# Side-chain replacements in a minibinder against a bacterial peroxiredoxin

The target was a bacterial thioredoxin-dependent peroxiredoxin.

Target sequence: MKNSLSRFKPLALLLSWLPFANPAQAEALQVGQPAPRFELTAQDGAKIDLASRQGKGWTVLYFYPKAGTPGCTTQACAFRDAIEAIRRQNAEVYGISTDEVKDLLSFHQKHKLAFTLLSDPDAKVTEAYGVKMPVLKMAKRWTFIVDPSLIVRQIDNDVDPALDARKVAESLKKLQAMP

Starting binder sequence: DLKEMKELIEESEEKFEKKGHKNKKTQKLFEKLVKRAKIIGKIVSGSKDYDKVVKIIGEDFDYVVDNI

Predicted complex (target, then binder):
């Protein structure tokens, strides 16, 4: 049984992806809180810093599991088709996944996407937003709307990939009409 | 005993096939989840946390089957 300690070391690294072995942070991200800051690499190699959005407009952060799967393709194409309407509301869209930059570039080109995809390959930003899947190093399909002061104003934790872009556009109108 | 984890995997494999997932990336992702579930099941077999781990892994299976 002493050999179980040496087996446990590799197993502890594997289990660090599970809540019980490496529990998630104590507080879930909530509306009214500052959006967790990040700097991520876009599909074209550019560095995108969330802080650069402060004072510029609204920011839509949609997390999704994996580029090139059917649901993620549907969602991205819906945002592509809605991007002009979203930008007219002084808002920008970023799609975030744990895919590598090279795979995001291929996905972006294949579907002629007109907005930025961000690579989070170690899932640190995904985890900071509380949307990392327990077993897989992948993001759940959650969408965040962040105001120009970088405060989270809406969290959608039950995203329909076909409807997300329309719902976001409607939410931006509603949020901006509030006092 | 690994009974509950094996039943979860078999049930999830049946659901995955019924959904008609034909995309190669989706198939590879599901295979990866099955492999990891088997490994984790062996690690936690016999522990007091086994039922919690089976439930957590089941949530990942449902997510992959329904949301990719």
């Amino acid at each position: 049984m002493k050999n179980s300690l040496s087996r446990f070391k590799p197993l502890a690294l594997l289990l660090s992806w599970l809540p019980f072995a490496n529990p998630a942070q104590a507080e879930a991200l909530q509306v009214g809180q500052p959006a967790p800051r990040f700097e991520l690499t876009a599909q074209d190699g550019a560095k995108i810093d969330l802080a650069s959005r402060q004072g510029k407009g609204w920011t839509v952060l949609y997390f999704y599991p994996k580029a090139g799967t059917p649901g993620c393709t549907t969602q991205a194409c819906a945002f592509r088709d809605a991007i002009e309407a979203i930008r007219r509301q002084n808002a920008e869209v970023y799609g975030i996944s744990t895919d590598e930059v090279k795979d995001l570039l291929s996905f972006h080109q294949k579907h002629k996407l007109a907005f930025t995809l961000l690579s989070d390959p170690d899932a640190k930003v995904t985890e900071a937003y509380g949307v990392k899947m327990p077993v897989l190093k992948m993001a759940k399909r959650w969408t965040f709307i962040v105001d120009p002061s970088l405060i989270v104003r809406q969290i959608d934790n039950d995203v329909d990939p076909a409807l997300d872009a329309r719902k976001v556009a409607e939410s931006l109108k509603k949020l901006q009409a509030m006092p | 005993d690994l009974k509950e984890m094996k039943e979860l995997i078999e049930e999830s494999e049946e659901k995955f096939e019924k959904k008609g997932h034909k995309n190669k990336k989706t198939q590879k992702l599901f295979e990866k989840l099955v492999k990891r579930a088997k490994i984790i099941g062996k690690i936690v077999s016999g522990s007091k946390d086994y039922d919690k781990v089976v439930k957590i892994i089941g949530e990942d299976f449902d997510y992959v089957v329904d949301n990719i």

All structures and binding outcomes described here came from computed models of the complex, and none was measured.

## 1. L29I and V64I

Binder L29, in helix 2, lay against target K66 and M138, while V64, in helix 3, only grazed target L136. Predicted binding was improved, and both replacements were carried forward. I29 kept the same partners, and I64 settled against target M133 and L136. Its extra carbon probably filled space beside this hydrophobic loop, although neither replacement was tested alone.

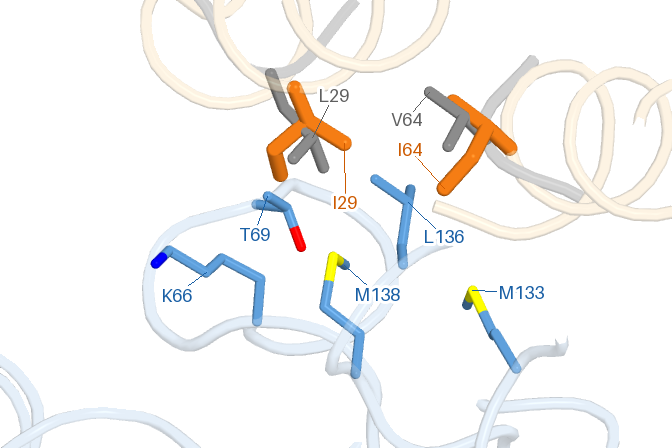
L29I and V64I beside target K66, M133, L136 and M138, with old side chains gray, new ones orange and target residues blue. Throughout, dashed lines are the polar contacts of just the one model drawn; the description keeps to bonds found in a majority of the models.

## 2. L33V and I68L

Binder L33 touched target V135 and L136; the terminal I68 touched target P65 and T69 and shared a backbone hydrogen bond with G71. The mutant was inferior by the score and was set aside. V33 no longer reached target V135, L68 lost target P65, and binder R36 lost its hydrogen bond to V135. Looser packing at either site may have been responsible.

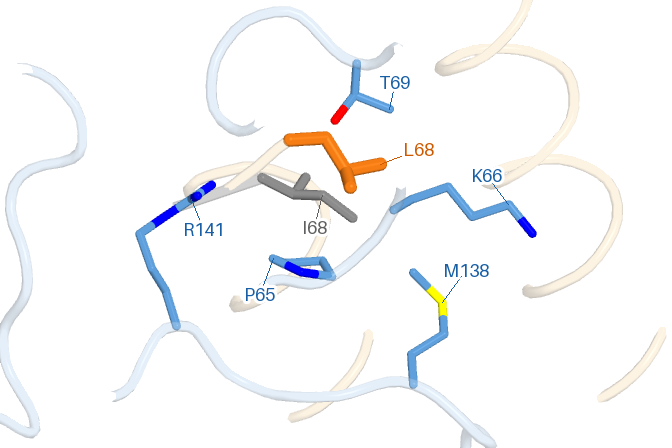
I68L near target P65, T69 and M138.

## 3. N23E and I64E

N23, in a binder loop, hydrogen-bonded to the backbone of target G68 and rested on P70, while binder I64 met target M133 and L136. The predicted loss was large, and the binder could not be placed reliably. A charge among hydrophobic side chains and the removal of an amide hydrogen-bond donor were both plausible causes.

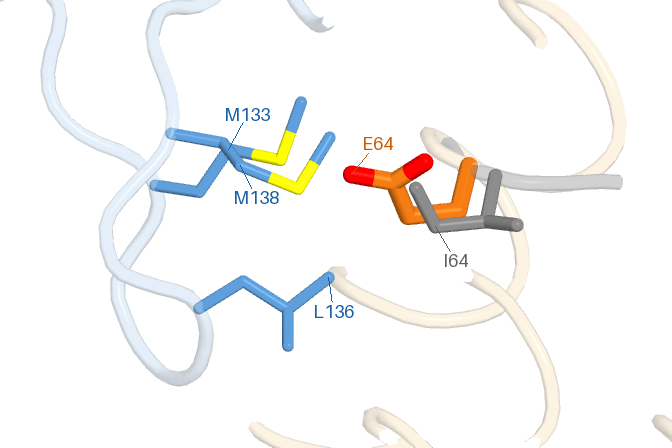
I64E beside target M133, L136 and M138.

## 4. I56V and D60Y

In binder helix 3, I56 touched target P134. Binder D60 lay against target P134 and V135 and hydrogen-bonded to the backbone of V135 and L136. Predicted affinity decreased sharply, leaving no dependable model of the contacts. A compact carboxylate can accept bonds from successive backbone amides, an arrangement that a bulky tyrosine probably could not reproduce.

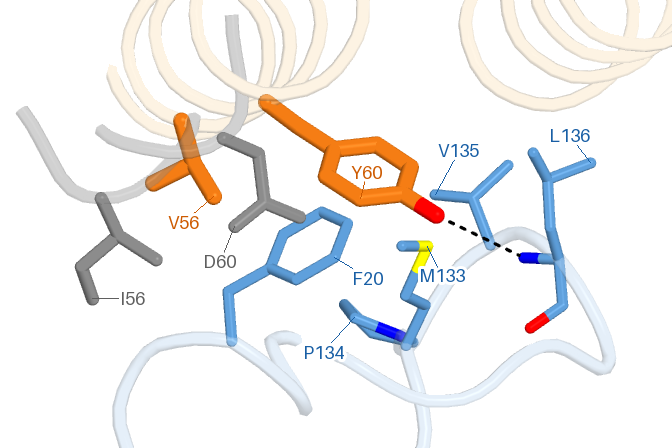
D60Y and I56V near target P134, V135 and L136.

## 5. L33K and I56V

Binder L33 covered target V135 and L136, and binder I56 adjoined target P134. Predicted binding was reduced relative to the best design so far. V56 retained target P134 and added P19, but K33 reached only target L136. Binder N23 and D60 also lost their hydrogen bonds to target G68 and V135, respectively. Lysine may have suited this nonpolar patch poorly, though its effect was not isolated.

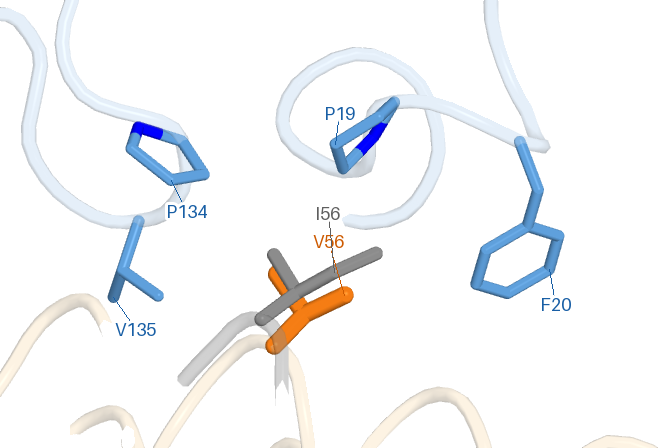
I56V near target P19, F20, P134 and V135.

## 6. R36N and I57K

Binder R36 contacted target W17 and V135, hydrogen-bonding to the latter's backbone, and binder I57 also leaned on V135. This mutant was far inferior by the score, and its binding mode was uncertain. Two polar replacements may have deprived target V135 of the nonpolar surroundings supplied by isoleucine and the arginine stem.

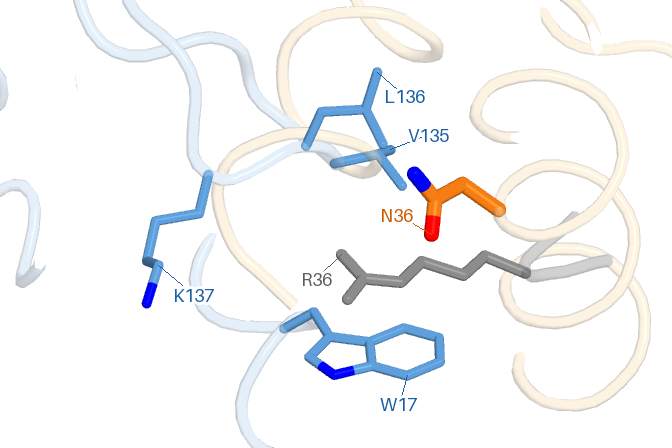
R36N, superimposed on the earlier design's pose, near target W17, V135 and L136.

## 7. N23Y and D60I

Both binder residues hydrogen-bonded to the target backbone, N23 at G68 and D60 at V135 and L136. Replacing them brought a large predicted loss, with no trustworthy placement of the binder. The isoleucine side chain cannot form hydrogen bonds, and tyrosine is much larger than asparagine, so two separate anchors may have failed together.

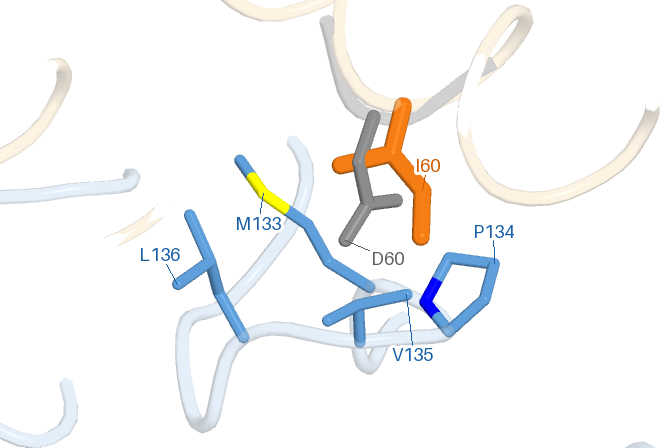
D60I, overlaid on the earlier design's pose, beside target P134, V135 and L136.

## 8. K25Y and I40H

In binder helix 2, K25 hydrogen-bonded to the backbone of target A67 and touched G68, while I40 met target W17 and L18. Predicted binding was essentially unchanged, and neither replacement was kept. Y25 retained only target G68, and H40 only target W17, while binder V44 gained target L14. The lost contacts were apparently minor or compensated.

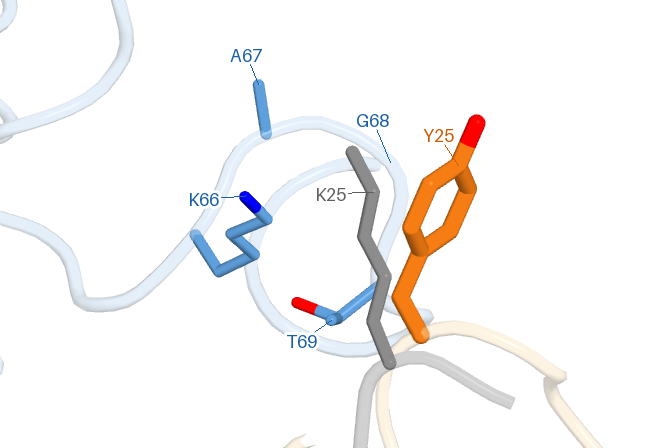
K25Y beside target K66, A67, G68 and T69.

## 9. E59K and N67D

Binder E59 brushed target P134, and binder N67 used its backbone to hydrogen-bond to target R141. The mutant scored about level with the best design so far, which was retained. K59 had no persistent partner, and D67 preserved the bond. A marginal contact and a main-chain interaction would both be expected to tolerate some change of side chain.

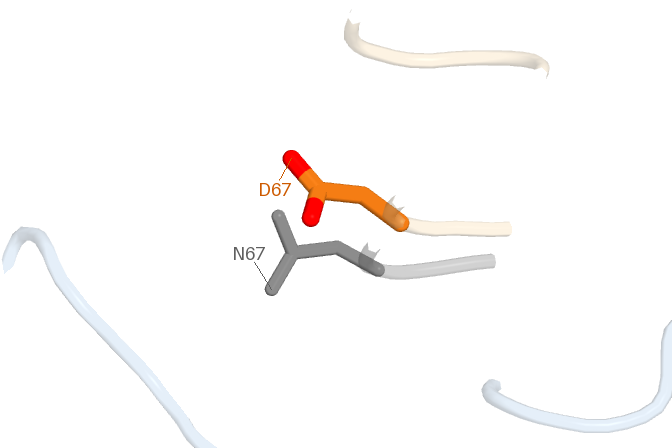
The binder's N67D replacement in close-up.

## 10. I56E and I68L

Binder I56 touched target P134, while binder I68 met target P65 and T69 and bonded to the G71 backbone. Predicted affinity increased, making this the best design so far. Both new residues kept those contacts, L68 added target M138, and binder E59 closed onto target P134. Binder L33 and R36 let go of target V135, suggesting that those contacts were dispensable. Since I68L had also appeared in the inferior second mutant, its value may have depended on the accompanying replacement, or the gain may have come from E56.

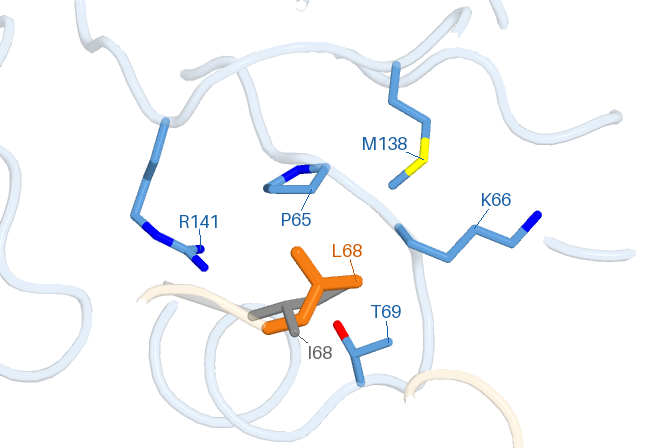
I68L among target P65, T69, M138 and R141.

## 11. T26V and R36I

Binder T26 only skimmed target T69 and P70, and binder R36 by now had no lasting contact with the target. The result was a predicted gain, and both replacements were adopted. V26 rested against target T69, while I36 lightly touched target V135 and L136. Exchanging a hydroxyl for a methyl may have improved packing, and removing a flexible, charged side chain near the hydrophobic loop may also have helped.

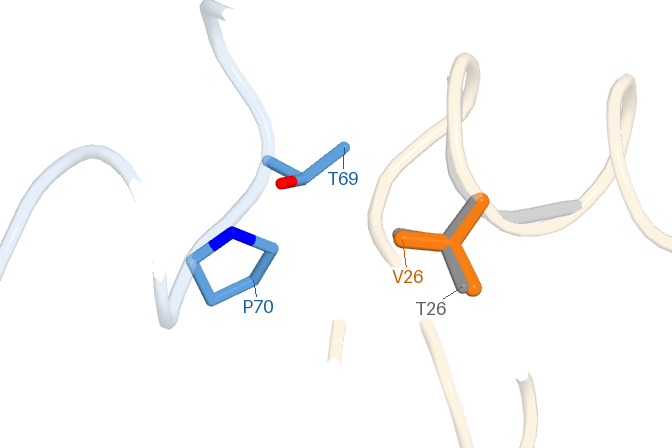
T26V beside target T69 and P70.

## 12. I29Y and L68Q

Binder I29 lay against target K66 and M138; binder L68 now touched target P65 and made backbone hydrogen bonds to T69 and G71. Predicted binding was greatly reduced. Y29 gained a hydrogen bond to target K66 but lost M138, and Q68 kept only the bond to target G71. The new polar interaction apparently could not repay the lost hydrophobic packing.

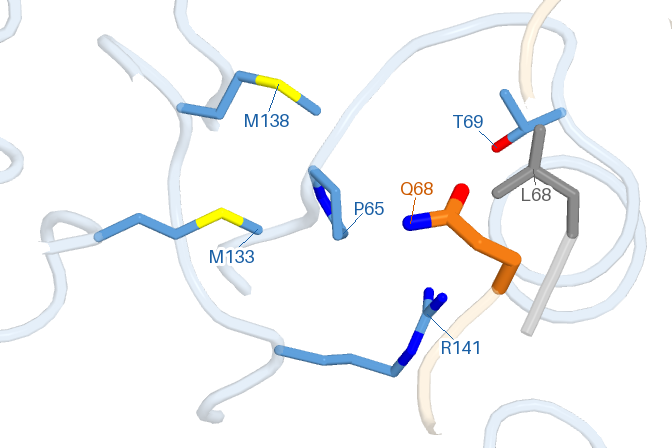
L68Q near target P65, T69 and M138.

## 13. N23H and D60M

Binder N23 bonded to the backbone of target G68 and touched P70, while binder D60 held the backbone of target V135 and L136. The mutant was far inferior by the score. H23 preserved the asparagine's contacts, whereas M60 spread over target M133, P134 and V135 without the aspartate's hydrogen bonds. Their loss was the likelier cause, since covering backbone amides without giving them a partner is costly.

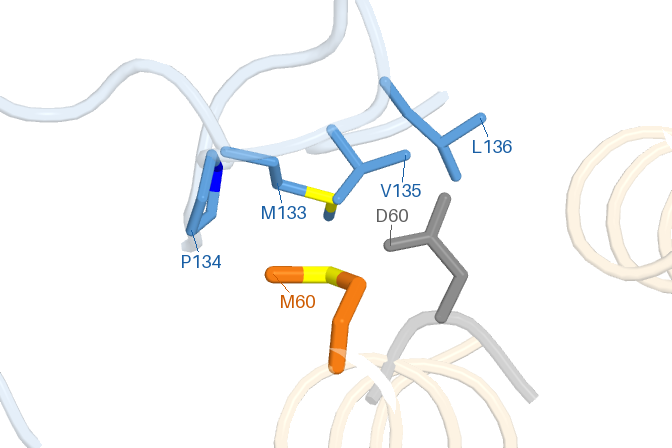
D60M beside target M133, P134, V135 and L136.

## 14. K25Q and N67E

Binder K25 bonded to the backbone of target A67 and touched G68, and the backbone of binder N67 bonded to target R141. Predicted affinity decreased. Both hydrogen bonds survived, and only the contact with target G68, which tyrosine had preserved, disappeared. That small difference did not clearly explain the result, and the added negative charge may have contributed.

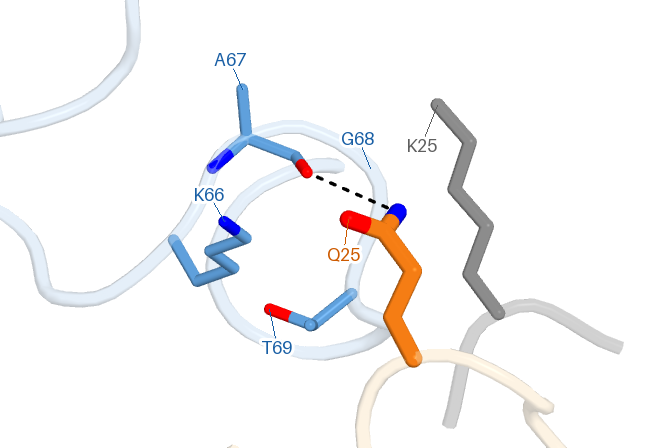
K25Q near target A67 and G68.

## 15. I36L and Y63Q

Binder I36 grazed target V135 and L136, while binder Y63 lay against target M133 and K140 and hydrogen-bonded to the R141 backbone. A large predicted loss followed. L36 made firmer contact with target V135, but Q63 retained only target M133. Glutamine probably lacked the reach and broad surface that let tyrosine pack and hydrogen-bond at once.

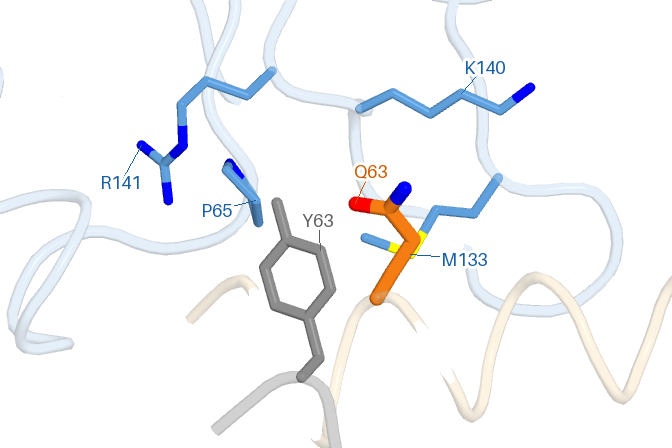
Y63Q near target M133, K140 and R141.

## The best design and the target's preferences

The eleventh mutant was the best overall. It carried L29I, V64I, I56E, I68L, T26V and R36I, had a confidently modelled interface, and was far superior to the start by the score.

Final binder sequence: DLKEMKELIEESEEKFEKKGHKNKKVQKIFEKLVKIAKIIGKIVSGSKDYDKVVKEIGEDFDYIVDNL

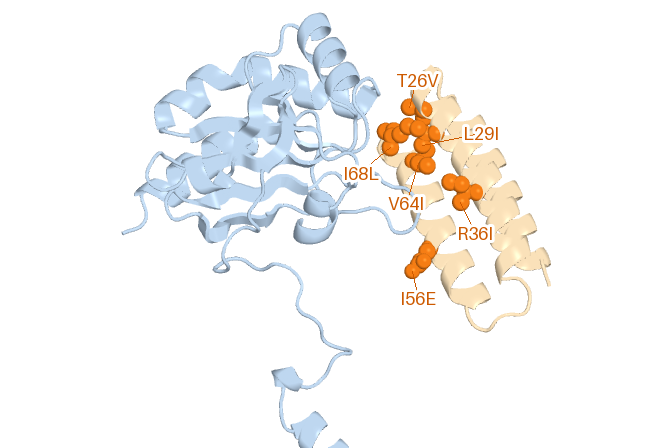
The final complex, with the target pale blue, the binder pale orange and side chains that differ from the start as orange spheres.

The predictions favored a binder that gripped two target segments, P65 to G71 and M133 to R141, through hydrogen bonds to their backbone. Binder D60 appeared central, since every mutant that replaced it suffered a large predicted loss. Keeping binder N23 and Y63 was also favored, although replacements always came in pairs and individual roles remained inferences.

Around these anchors, the models preferred aliphatic binder side chains: valine at 26, isoleucine at 29, 36 and 64, and leucine at 33 and 68. Binder position 56 accepted glutamate, and positions 25, 40, 59 and 67 tolerated some changes, though not K25Q with N67E. The predictions disfavored mutants that put charge at binder positions 33, 57 or 64, shortened L33, placed polar groups at 29 and 68, or traded the hydrogen bonds of D60 for more hydrophobic contact.